# Designing a nanobody against an Olsenella barstar domain protein

The target is a barstar (barnase inhibitor) domain-containing protein from an unclassified Olsenella.

Target sequence: MKKVELRESALGGPEELHALLARELGFPTYYGGNLSALADCLEELAAPTRITLEQDGSRRGDGSWFDRARAVIERSGIQNPTLEVVIHA

Starting nanobody, numbered sequentially along the chain: QVQLVESGGGLVQAGGSLRLSCAASGSTGDIYNTGWYRQAPGKERELVAAINERKGNTYYADSVKGRFTISRDNAKNTVYLQMNSLKPEDTAVYYCAARASRERVIYWGQGTQVTVSS

Folding the sequences together gives this model.
């Protein structure tokens, strides 16, 4: 089981989220770092994977980018049974 | 709704090869992912290799990379594990498991014994 934790309070922006996921989940070197590319890569997962999202409220003031990433990740977890998504909000 | 039957296990000398088969029947169109797991006596079950049946992407545990190959025969609904350069440490019961997208259920085979003698 591969395990990745995404902490809203520890990520400065979408670029850091994409870089972390690409590194931890081994996305291709040509990974575009956008929500469409993220959905495609999560659809392709072969190893059982858990992504845990830690969302501790709107400390940064603008959490809309994290909410958009969360929505994509949640949808991918519904679509691909290899991916388990855990939300702590 | 899905039944998995493993075959191809047996006794083999170190350095030898075996090919395991995981034949799926029933509602096989819902299968998204198939993996091979193994469990040695006194150890936890571990993932060895997996294939995303929709996209073809594969995964291998570090202990088997370069020696084992997972593949799928679309016409026969069968997933294979080709095991080359076998070592005594590969001795285990090997199980296939299939993950269905709709039900989010894991189907398990009954297992096949692989014994590698030194």
């Amino acid at each position: 089981m591969k395990k990745v934790e995404l902490r809203e309070s520890a990520l400065g922006g979408p670029e850091e989220l994409h870089a972390l996921l690409a590194r931890e989940l081994g996305f291709p070197t040509y990974y575009g770092g956008n929500l469409s590319a993220l959905a495609d890569c999560l659809e392709e997962l072969a190893a059982p994977t858990r992504i845990t999202l830690e969302q501790d409220g709107s400390r940064r003031g603008d959490g809309s980018w994290f909410d958009r990433a969360r929505a994509v990740i949640e949808r991918s977890g519904i679509q691909n049974p290899t991916l388990e998504v855990v939300i702590h909000a | 709704q899905v039944q998995l039957v493993e075959s191809g296990g047996g006794l083999v000398q170190a350095g030898g090869s075996l090919r395991l088969s995981c034949a799926a029947s029933g509602s096989t169109g819902d299968i998204y992912n198939t993996g091979w797991y193994r469990q040695a006596p006194g150890k936890e079950r571990e993932l060895v290799a997996a294939i995303n049946e929709r996209k073809g992407n594969t995964y291998y545990a570090d202990s088997v990379k370069g020696r084992f190959t997972i593949s799928r025969d679309n016409a026969k609904n069968t997933v294979y594990l080709q095991m080359n350069s076998l070592k005594p440490e590969d001795t285990a019961v090997y199980y296939c498991a299939a993950r269905a997208s709709r039900e989010r259920v894991i189907y398990w085979g009954q297992g096949t014994q692989v014994t590698v003698s030194s």

Every structure and binding effect here is a computed estimate, presumably reasonable but never measured.

## N52K/K55D/R104P

In the starting nanobody, our reference, Asn52 in CDR2 hydrogen-bonds to the target backbone from Glu43 to Leu45, and Lys55 forms a salt bridge with target Glu43. Arg104 in CDR3 bonds to the backbone of target Gly77 and Leu83. What happens when all three change?

Prediction: A large loss, with no reliable bound pose. Aspartate probably repels the target's glutamates, and proline cannot donate hydrogen bonds.

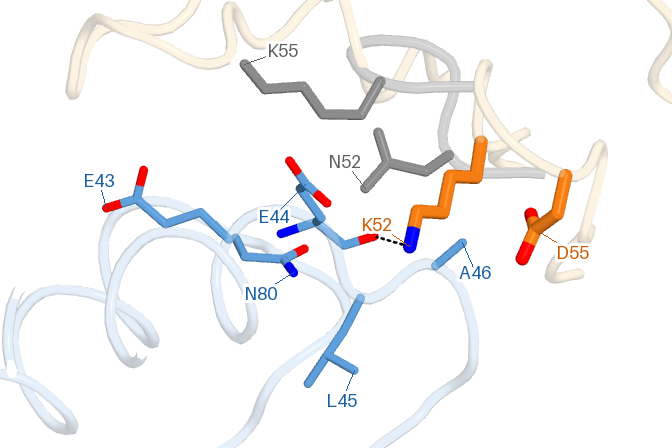
N52K/K55D near target Glu43 to Ala46, with old side chains gray, new ones orange and target residues blue. In every panel, a dashed line is a polar contact in that particular model; the text follows the consensus of the predictions, so the two can differ.

## N52E/N57Y

Besides bonding to the backbone, Asn52 rests against target Ala46, while its CDR2 neighbor Asn57 touches target Glu44. Is there room for larger residues?

Prediction: This mutant is predicted to bind far more weakly, and its placement is uncertain. Glutamate lacks asparagine's side-chain donor and may bring unwelcome charge to an acidic patch.

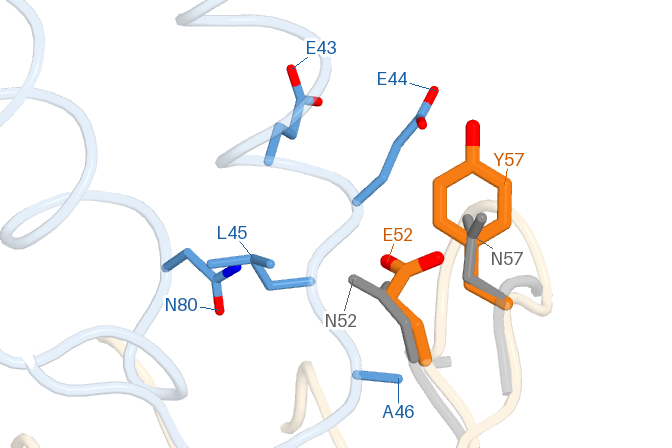
N52E/N57Y overlaid on the reference pose, beside target Glu43 to Ala46.

## N57T/T58A/R99G

Asn57 contacts target Glu44, Thr58 grazes target Ala46, and Arg99 in CDR3 lies against target Pro48 and Pro81. How does this trio of substitutions fare?

Prediction: Binding is predicted to weaken sharply, leaving no trustworthy pose. Glycine has no side chain to cover the prolines, though the CDR2 mutations may contribute.

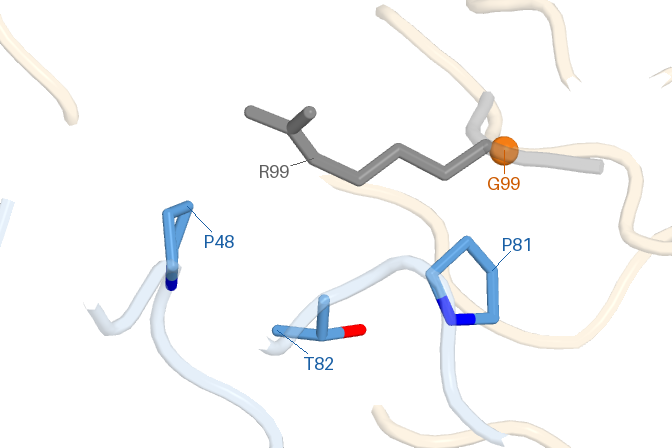
R99G overlaid on the reference pose, with target Pro48, Pro81 and Thr82.

## K55Y/Y59M/R104Y

Lys55 pairs with target Glu43, Tyr59 in CDR2 covers target Ala46 and Ala47, and Arg104 touches target Pro81 alongside its backbone bonds. Can uncharged side chains do these jobs?

Prediction: The combination is predicted to be very harmful, and no convincing complex forms. Tyrosine can replace neither lysine's salt bridge nor arginine's several donors, which may explain it.

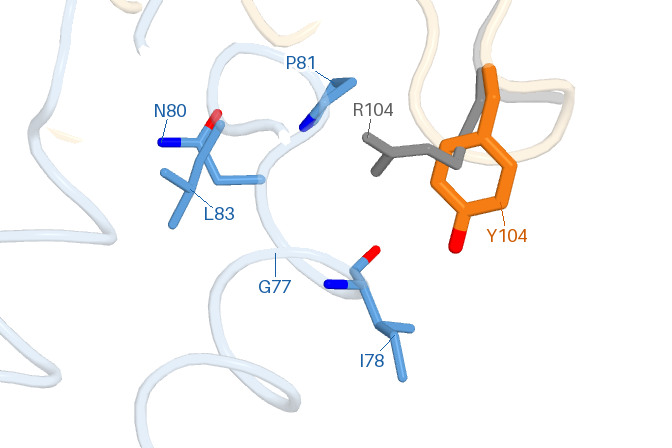
R104Y overlaid on the reference pose, near target Gly77, Pro81 and Leu83.

## I51V/R99S

Ile51 in CDR2 only brushes target Ala46, whereas Arg99 spans target Pro48 and Pro81. What does shortening both do?

Prediction: Another large loss, without a dependable pose. Since I51V is conservative and both mutants lacking Arg99 fare badly, the arginine's long side chain is the likelier missing piece.

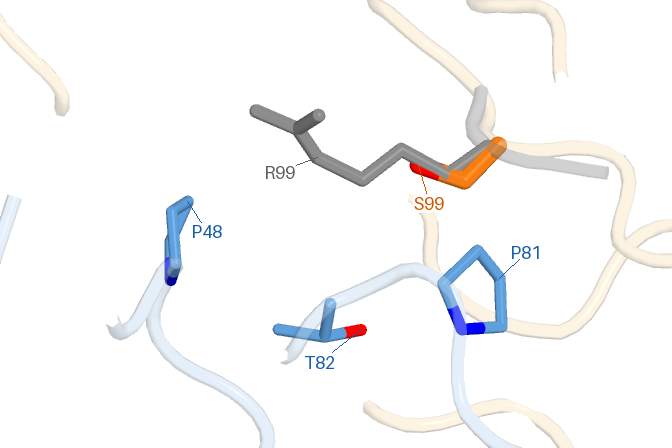
R99S overlaid on the reference pose, with target Pro48, Pro81 and Thr82.

## Y32H/K55R

Tyr32 in CDR1 bonds to the backbone of target Glu43 and leans on target Asn80 and Pro81. Lys55 touches target Glu43 and Glu44 but forms a salt bridge only with the first. What follows from a smaller ring and a different cation?

Prediction: A gain, and this mutant becomes the reference. His32 keeps the packing and bonds to the backbone of target Gln79 instead. Arg55 bridges both glutamates, plausibly because its broad guanidinium group can serve two partners. Nearby, binder Asn33 gains a bond to target Leu45, while Asn52 loses its bond to target Glu44. Neither mutation can claim the credit alone.

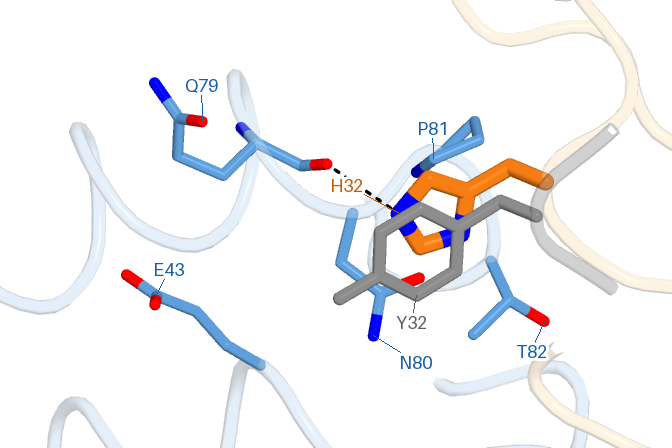
Y32H with target Glu43 and Gln79 to Thr82.

## N57S/T58L

Asn57 sits against target Glu44, and Thr58 hardly reaches target Ala46. How do serine and leucine compare?

Prediction: The pair is predicted to be harmless but no more helpful, so the reference stays. Ser57 adds a hydrogen bond to the backbone of target Glu44, and Leu58 remains peripheral. An extra bond need not bring a net benefit.

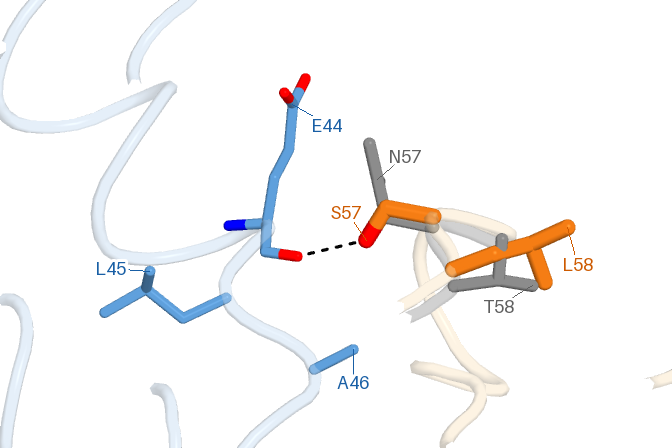
N57S/T58L beside target Glu44, Leu45 and Ala46.

## N33S/N57S/R104K

Asn33 in CDR1 bonds to the backbone of target Leu45 and Ala46, Asn57 touches target Glu44, and Arg104 bonds to target Gly77 and Leu83. Are chemically similar replacements enough?

Prediction: This mutant is predicted to bind much more weakly. Ser57 makes its backbone bond, but Ser33 loses both of asparagine's, and Lys104 holds only target Gly77. His32 also releases target Gln79. Since N57S was just tolerated, reduced reach at 33 or 104 is the probable cause.

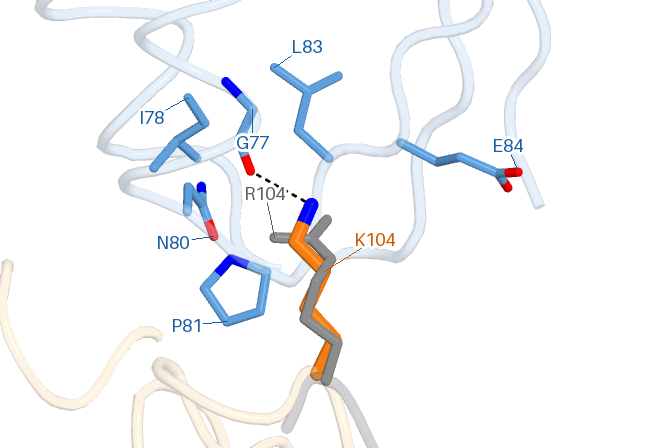
R104K near target Gly77, Pro81 and Leu83.

## N57R/T58W

Asn57 borders target Glu44, with Thr58 at the fringe of target Ala46. What do a positive charge and a large ring bring here?

Prediction: A large loss, with the binding mode unresolved. Arginine could in principle pair with the glutamate, but these two bulky residues may crowd the interface or distort CDR2.

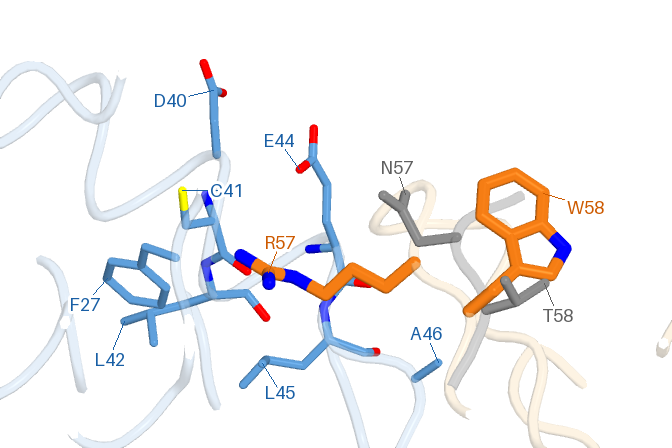
N57R/T58W overlaid on the reference pose, near target Asp40, Glu44 and Ala46.

## I51S/N52S/S101G

Ile51 skims target Ala46, Asn52 bonds to the backbone of target Glu43 and Leu45, and Ser101 in CDR3 touches target Pro81. What if each gets smaller?

Prediction: The mutations are predicted to weaken binding greatly, and no credible pose emerges. Serine may be too short to reproduce Asn52's bonds, and losing Ile51 could loosen the loop's hydrophobic support.

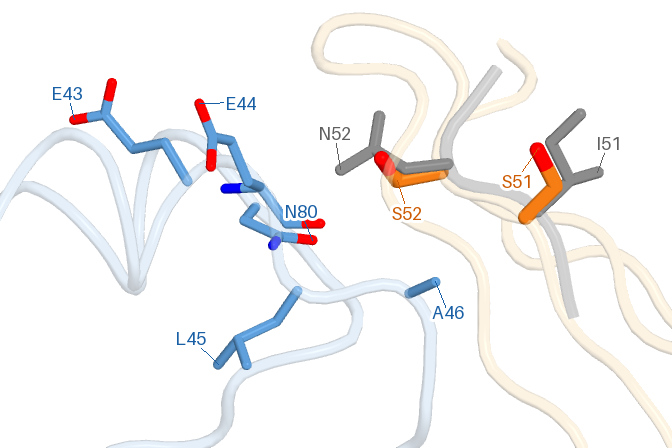
I51S/N52S overlaid on the reference pose, beside target Glu43 to Ala46.

## N52Y/R104S

Asn52 and Arg104 grip separate stretches of target backbone, at Glu43 and Leu45 and at Gly77 and Leu83. Can hydroxyl groups take over?

Prediction: The swap is predicted to be severely harmful, with no settled pose. Tyrosine probably places its hydroxyl too far out, while serine falls short of arginine's reach.

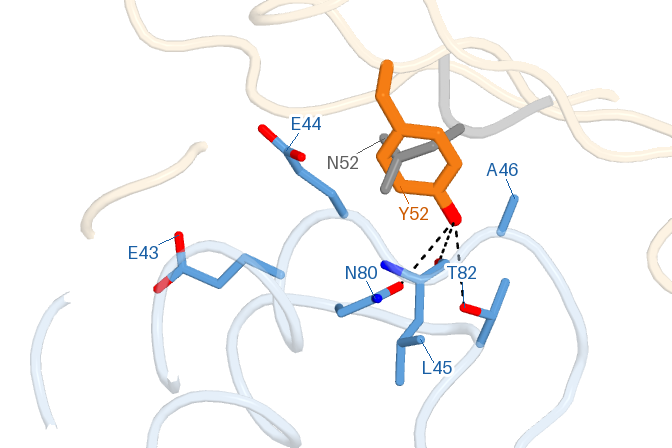
N52Y near target Glu43 to Ala46, Asn80 and Thr82.

## N57S/T58L/S101G

Asn57 meets target Glu44, Thr58 grazes target Ala46, and Ser101 rests on target Pro81. What does adding glycine to the earlier N57S/T58L pair do?

Prediction: This mutant is predicted to bind more tightly and becomes the reference. Ser57 bonds to the backbone of target Glu44, Leu58 stays marginal, and Gly101 makes no lasting contact. Binder Asn33 gains packing on target Pro48 and a bond to target Thr82, and Asn52 gains one to target Asn80. In exchange, His32 leaves target Gln79 and Asn80, and Asn33 releases target Leu45.

Because N57S/T58L alone was neutral, S101G makes the difference in this background, perhaps by letting the loops settle differently.

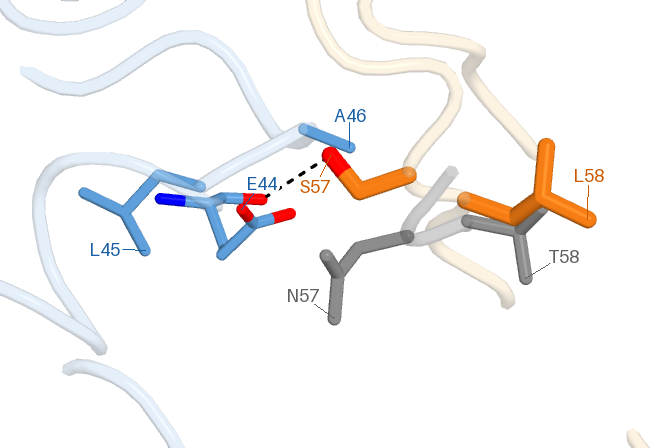
N57S/T58L beside target Glu44, Leu45 and Ala46.

## H32I/R54I

His32 in CDR1 and Arg54 in CDR2 both lie against target Pro81. Does its nonpolar ring prefer isoleucine?

Prediction: A loss. Ile32 keeps the contact, but Ile54 has no stable partner, probably because it is too short. A new bond from binder Arg55 to the backbone of target Glu43 does not compensate.

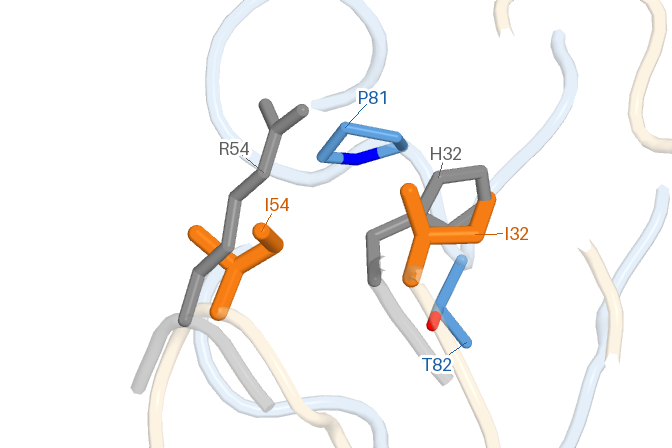
H32I/R54I with target Pro81 and Thr82.

## S57K/R104N

Ser57 bonds to the backbone of target Glu44. Arg104 now bonds to the backbone of target Pro81 and Leu83 and touches target Glu84. What comes of moving a positive charge from CDR3 to CDR2?

Prediction: The mutations are predicted to weaken binding. Lys57 trades the backbone bond for a salt bridge with target Glu44, and Asn104 retains only target Pro81. Binder Asn52 gains bonds to target Glu43 and Glu44 but loses target Asn80. The new salt bridge apparently cannot offset the lost contacts.

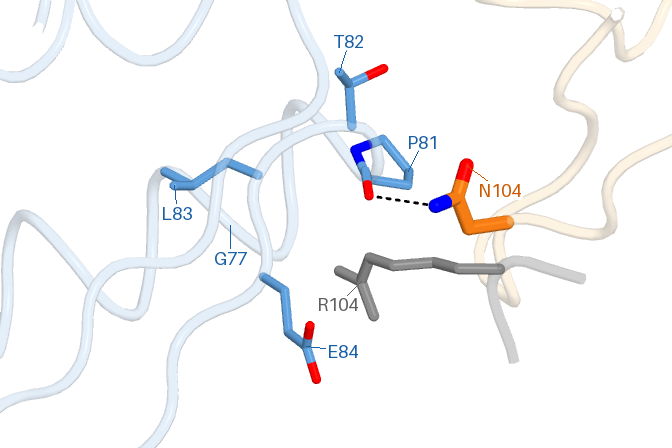
R104N near target Pro81, Leu83 and Glu84.

## N52F/R55G

Asn52 links target Leu45 and Asn80 through hydrogen bonds, and Arg55 pairs with target Glu43 and Glu44. Can nonpolar packing and flexibility stand in?

Prediction: Binding is predicted to be far weaker, and the nanobody finds no clear position. Neither replacement has a polar side chain, so CDR2 probably loses its main attachments.

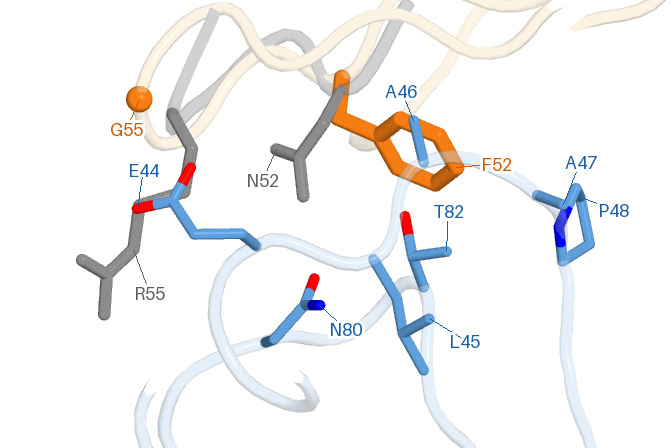
N52F/R55G overlaid on the reference pose, near target Glu44, Leu45 and Asn80.

## N52K/R104P

Asn52 holds target Leu45 and Asn80, while Arg104 holds target Pro81 and Leu83. How do these two mutations from the first mutant behave with Arg55 present?

Prediction: Again a large loss with no reliable pose. An aspartate at 55 is therefore not needed for this outcome, and disrupting the two hydrogen-bonding sites seems sufficient.

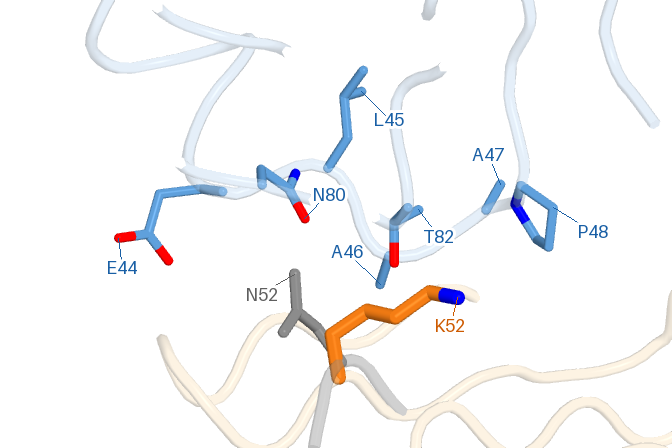
N52K overlaid on the reference pose, near target Leu45, Ala46 and Asn80.

## R54S/S57G

Arg54 touches target Pro81, and Ser57 bonds to the backbone of target Glu44. What happens when both are trimmed?

Prediction: Trimming is predicted to be very harmful. Ser54 loses the proline, and Gly57 only brushes target Glu44 and Ala46. Binder Asn33 and Tyr59 also slip off target Pro48 and Ala46, respectively, suggesting that the trimmed residues help position their neighbors.

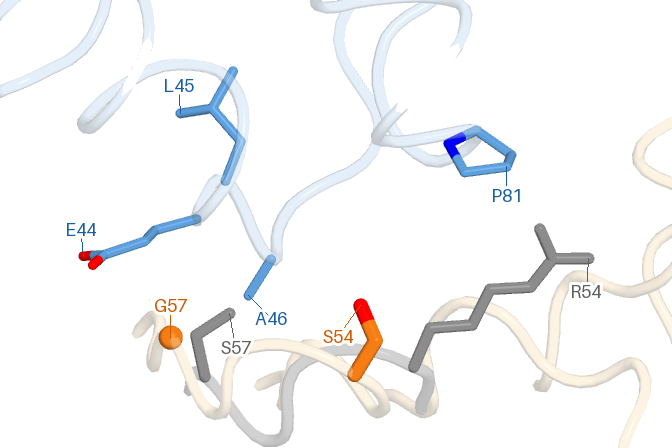
R54S/S57G with target Glu44 to Ala46 and Pro81.

## N52G/R99G

Asn52 contacts target Leu45, Ala46 and Asn80, and Arg99 lies on target Pro48. What does glycine do at both positions?

Prediction: A large loss, and no well-defined complex. Removing both side chains probably strips away hydrogen bonds and packing while making two loops floppier.

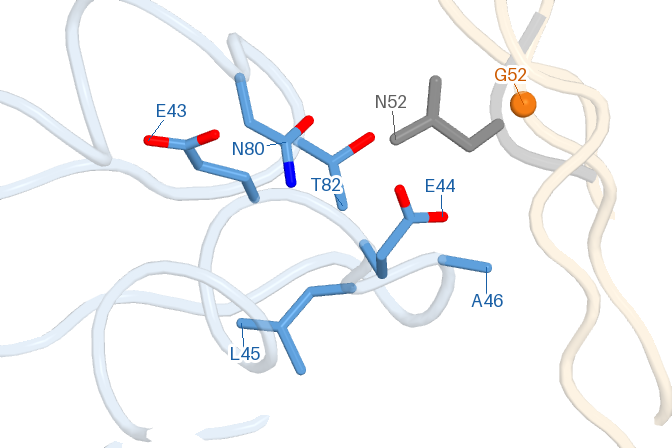
N52G overlaid on the reference pose, near target Leu45, Ala46 and Asn80.

## What this target wants from a binder

The best design is Y32H/K55R/N57S/T58L/S101G. It is predicted to bind more tightly than the starting nanobody, with a confidently modelled interface.

Final sequence: QVQLVESGGGLVQAGGSLRLSCAASGSTGDIHNTGWYRQAPGKERELVAAINERRGSLYYADSVKGRFTISRDNAKNTVYLQMNSLKPEDTAVYYCAARAGRERVIYWGQGTQVTVSS

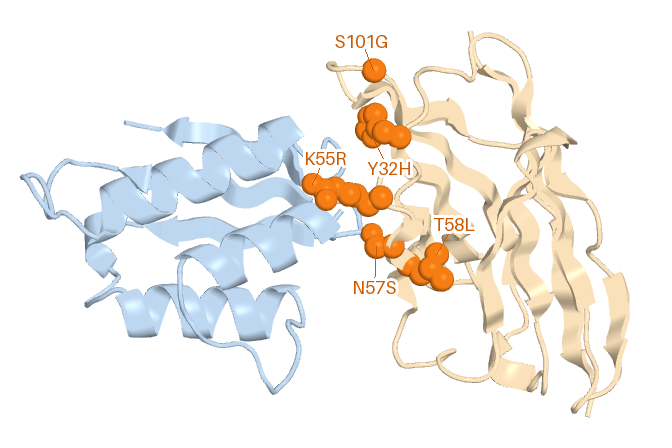
The final complex, with the target pale blue, the binder pale orange and the side chains that differ from the start as orange spheres.

The predictions favor a binder that grips two target stretches, Glu43 to Pro48 and Asn80 to Glu84, largely through backbone hydrogen bonds. Compact amides at binder Asn33 and Asn52 connect the two. Arg55 complements target Glu43 and Glu44, while Arg104 supplies the length and donors to reach the backbone of target Pro81 and Leu83.

For packing, they favor long side chains at Arg54 and Arg99 against target Pro81 and Pro48, respectively, with His32 also on Pro81 and Tyr59 over target Ala46 and Ala47. A small polar residue suits binder position 57, position 58 tolerates leucine, and glycine helps at 101 alongside Ser57 and Leu58.

The predictions disfavor replacing Asn33, Asn52, Arg54, Arg99 or Arg104, removing the positive charge at 55, and enlarging 57 and 58 together. Since every mutant combines mutations, these preferences are inferences, best supported at 52, 99 and 104, where varied replacements consistently accompany predicted losses.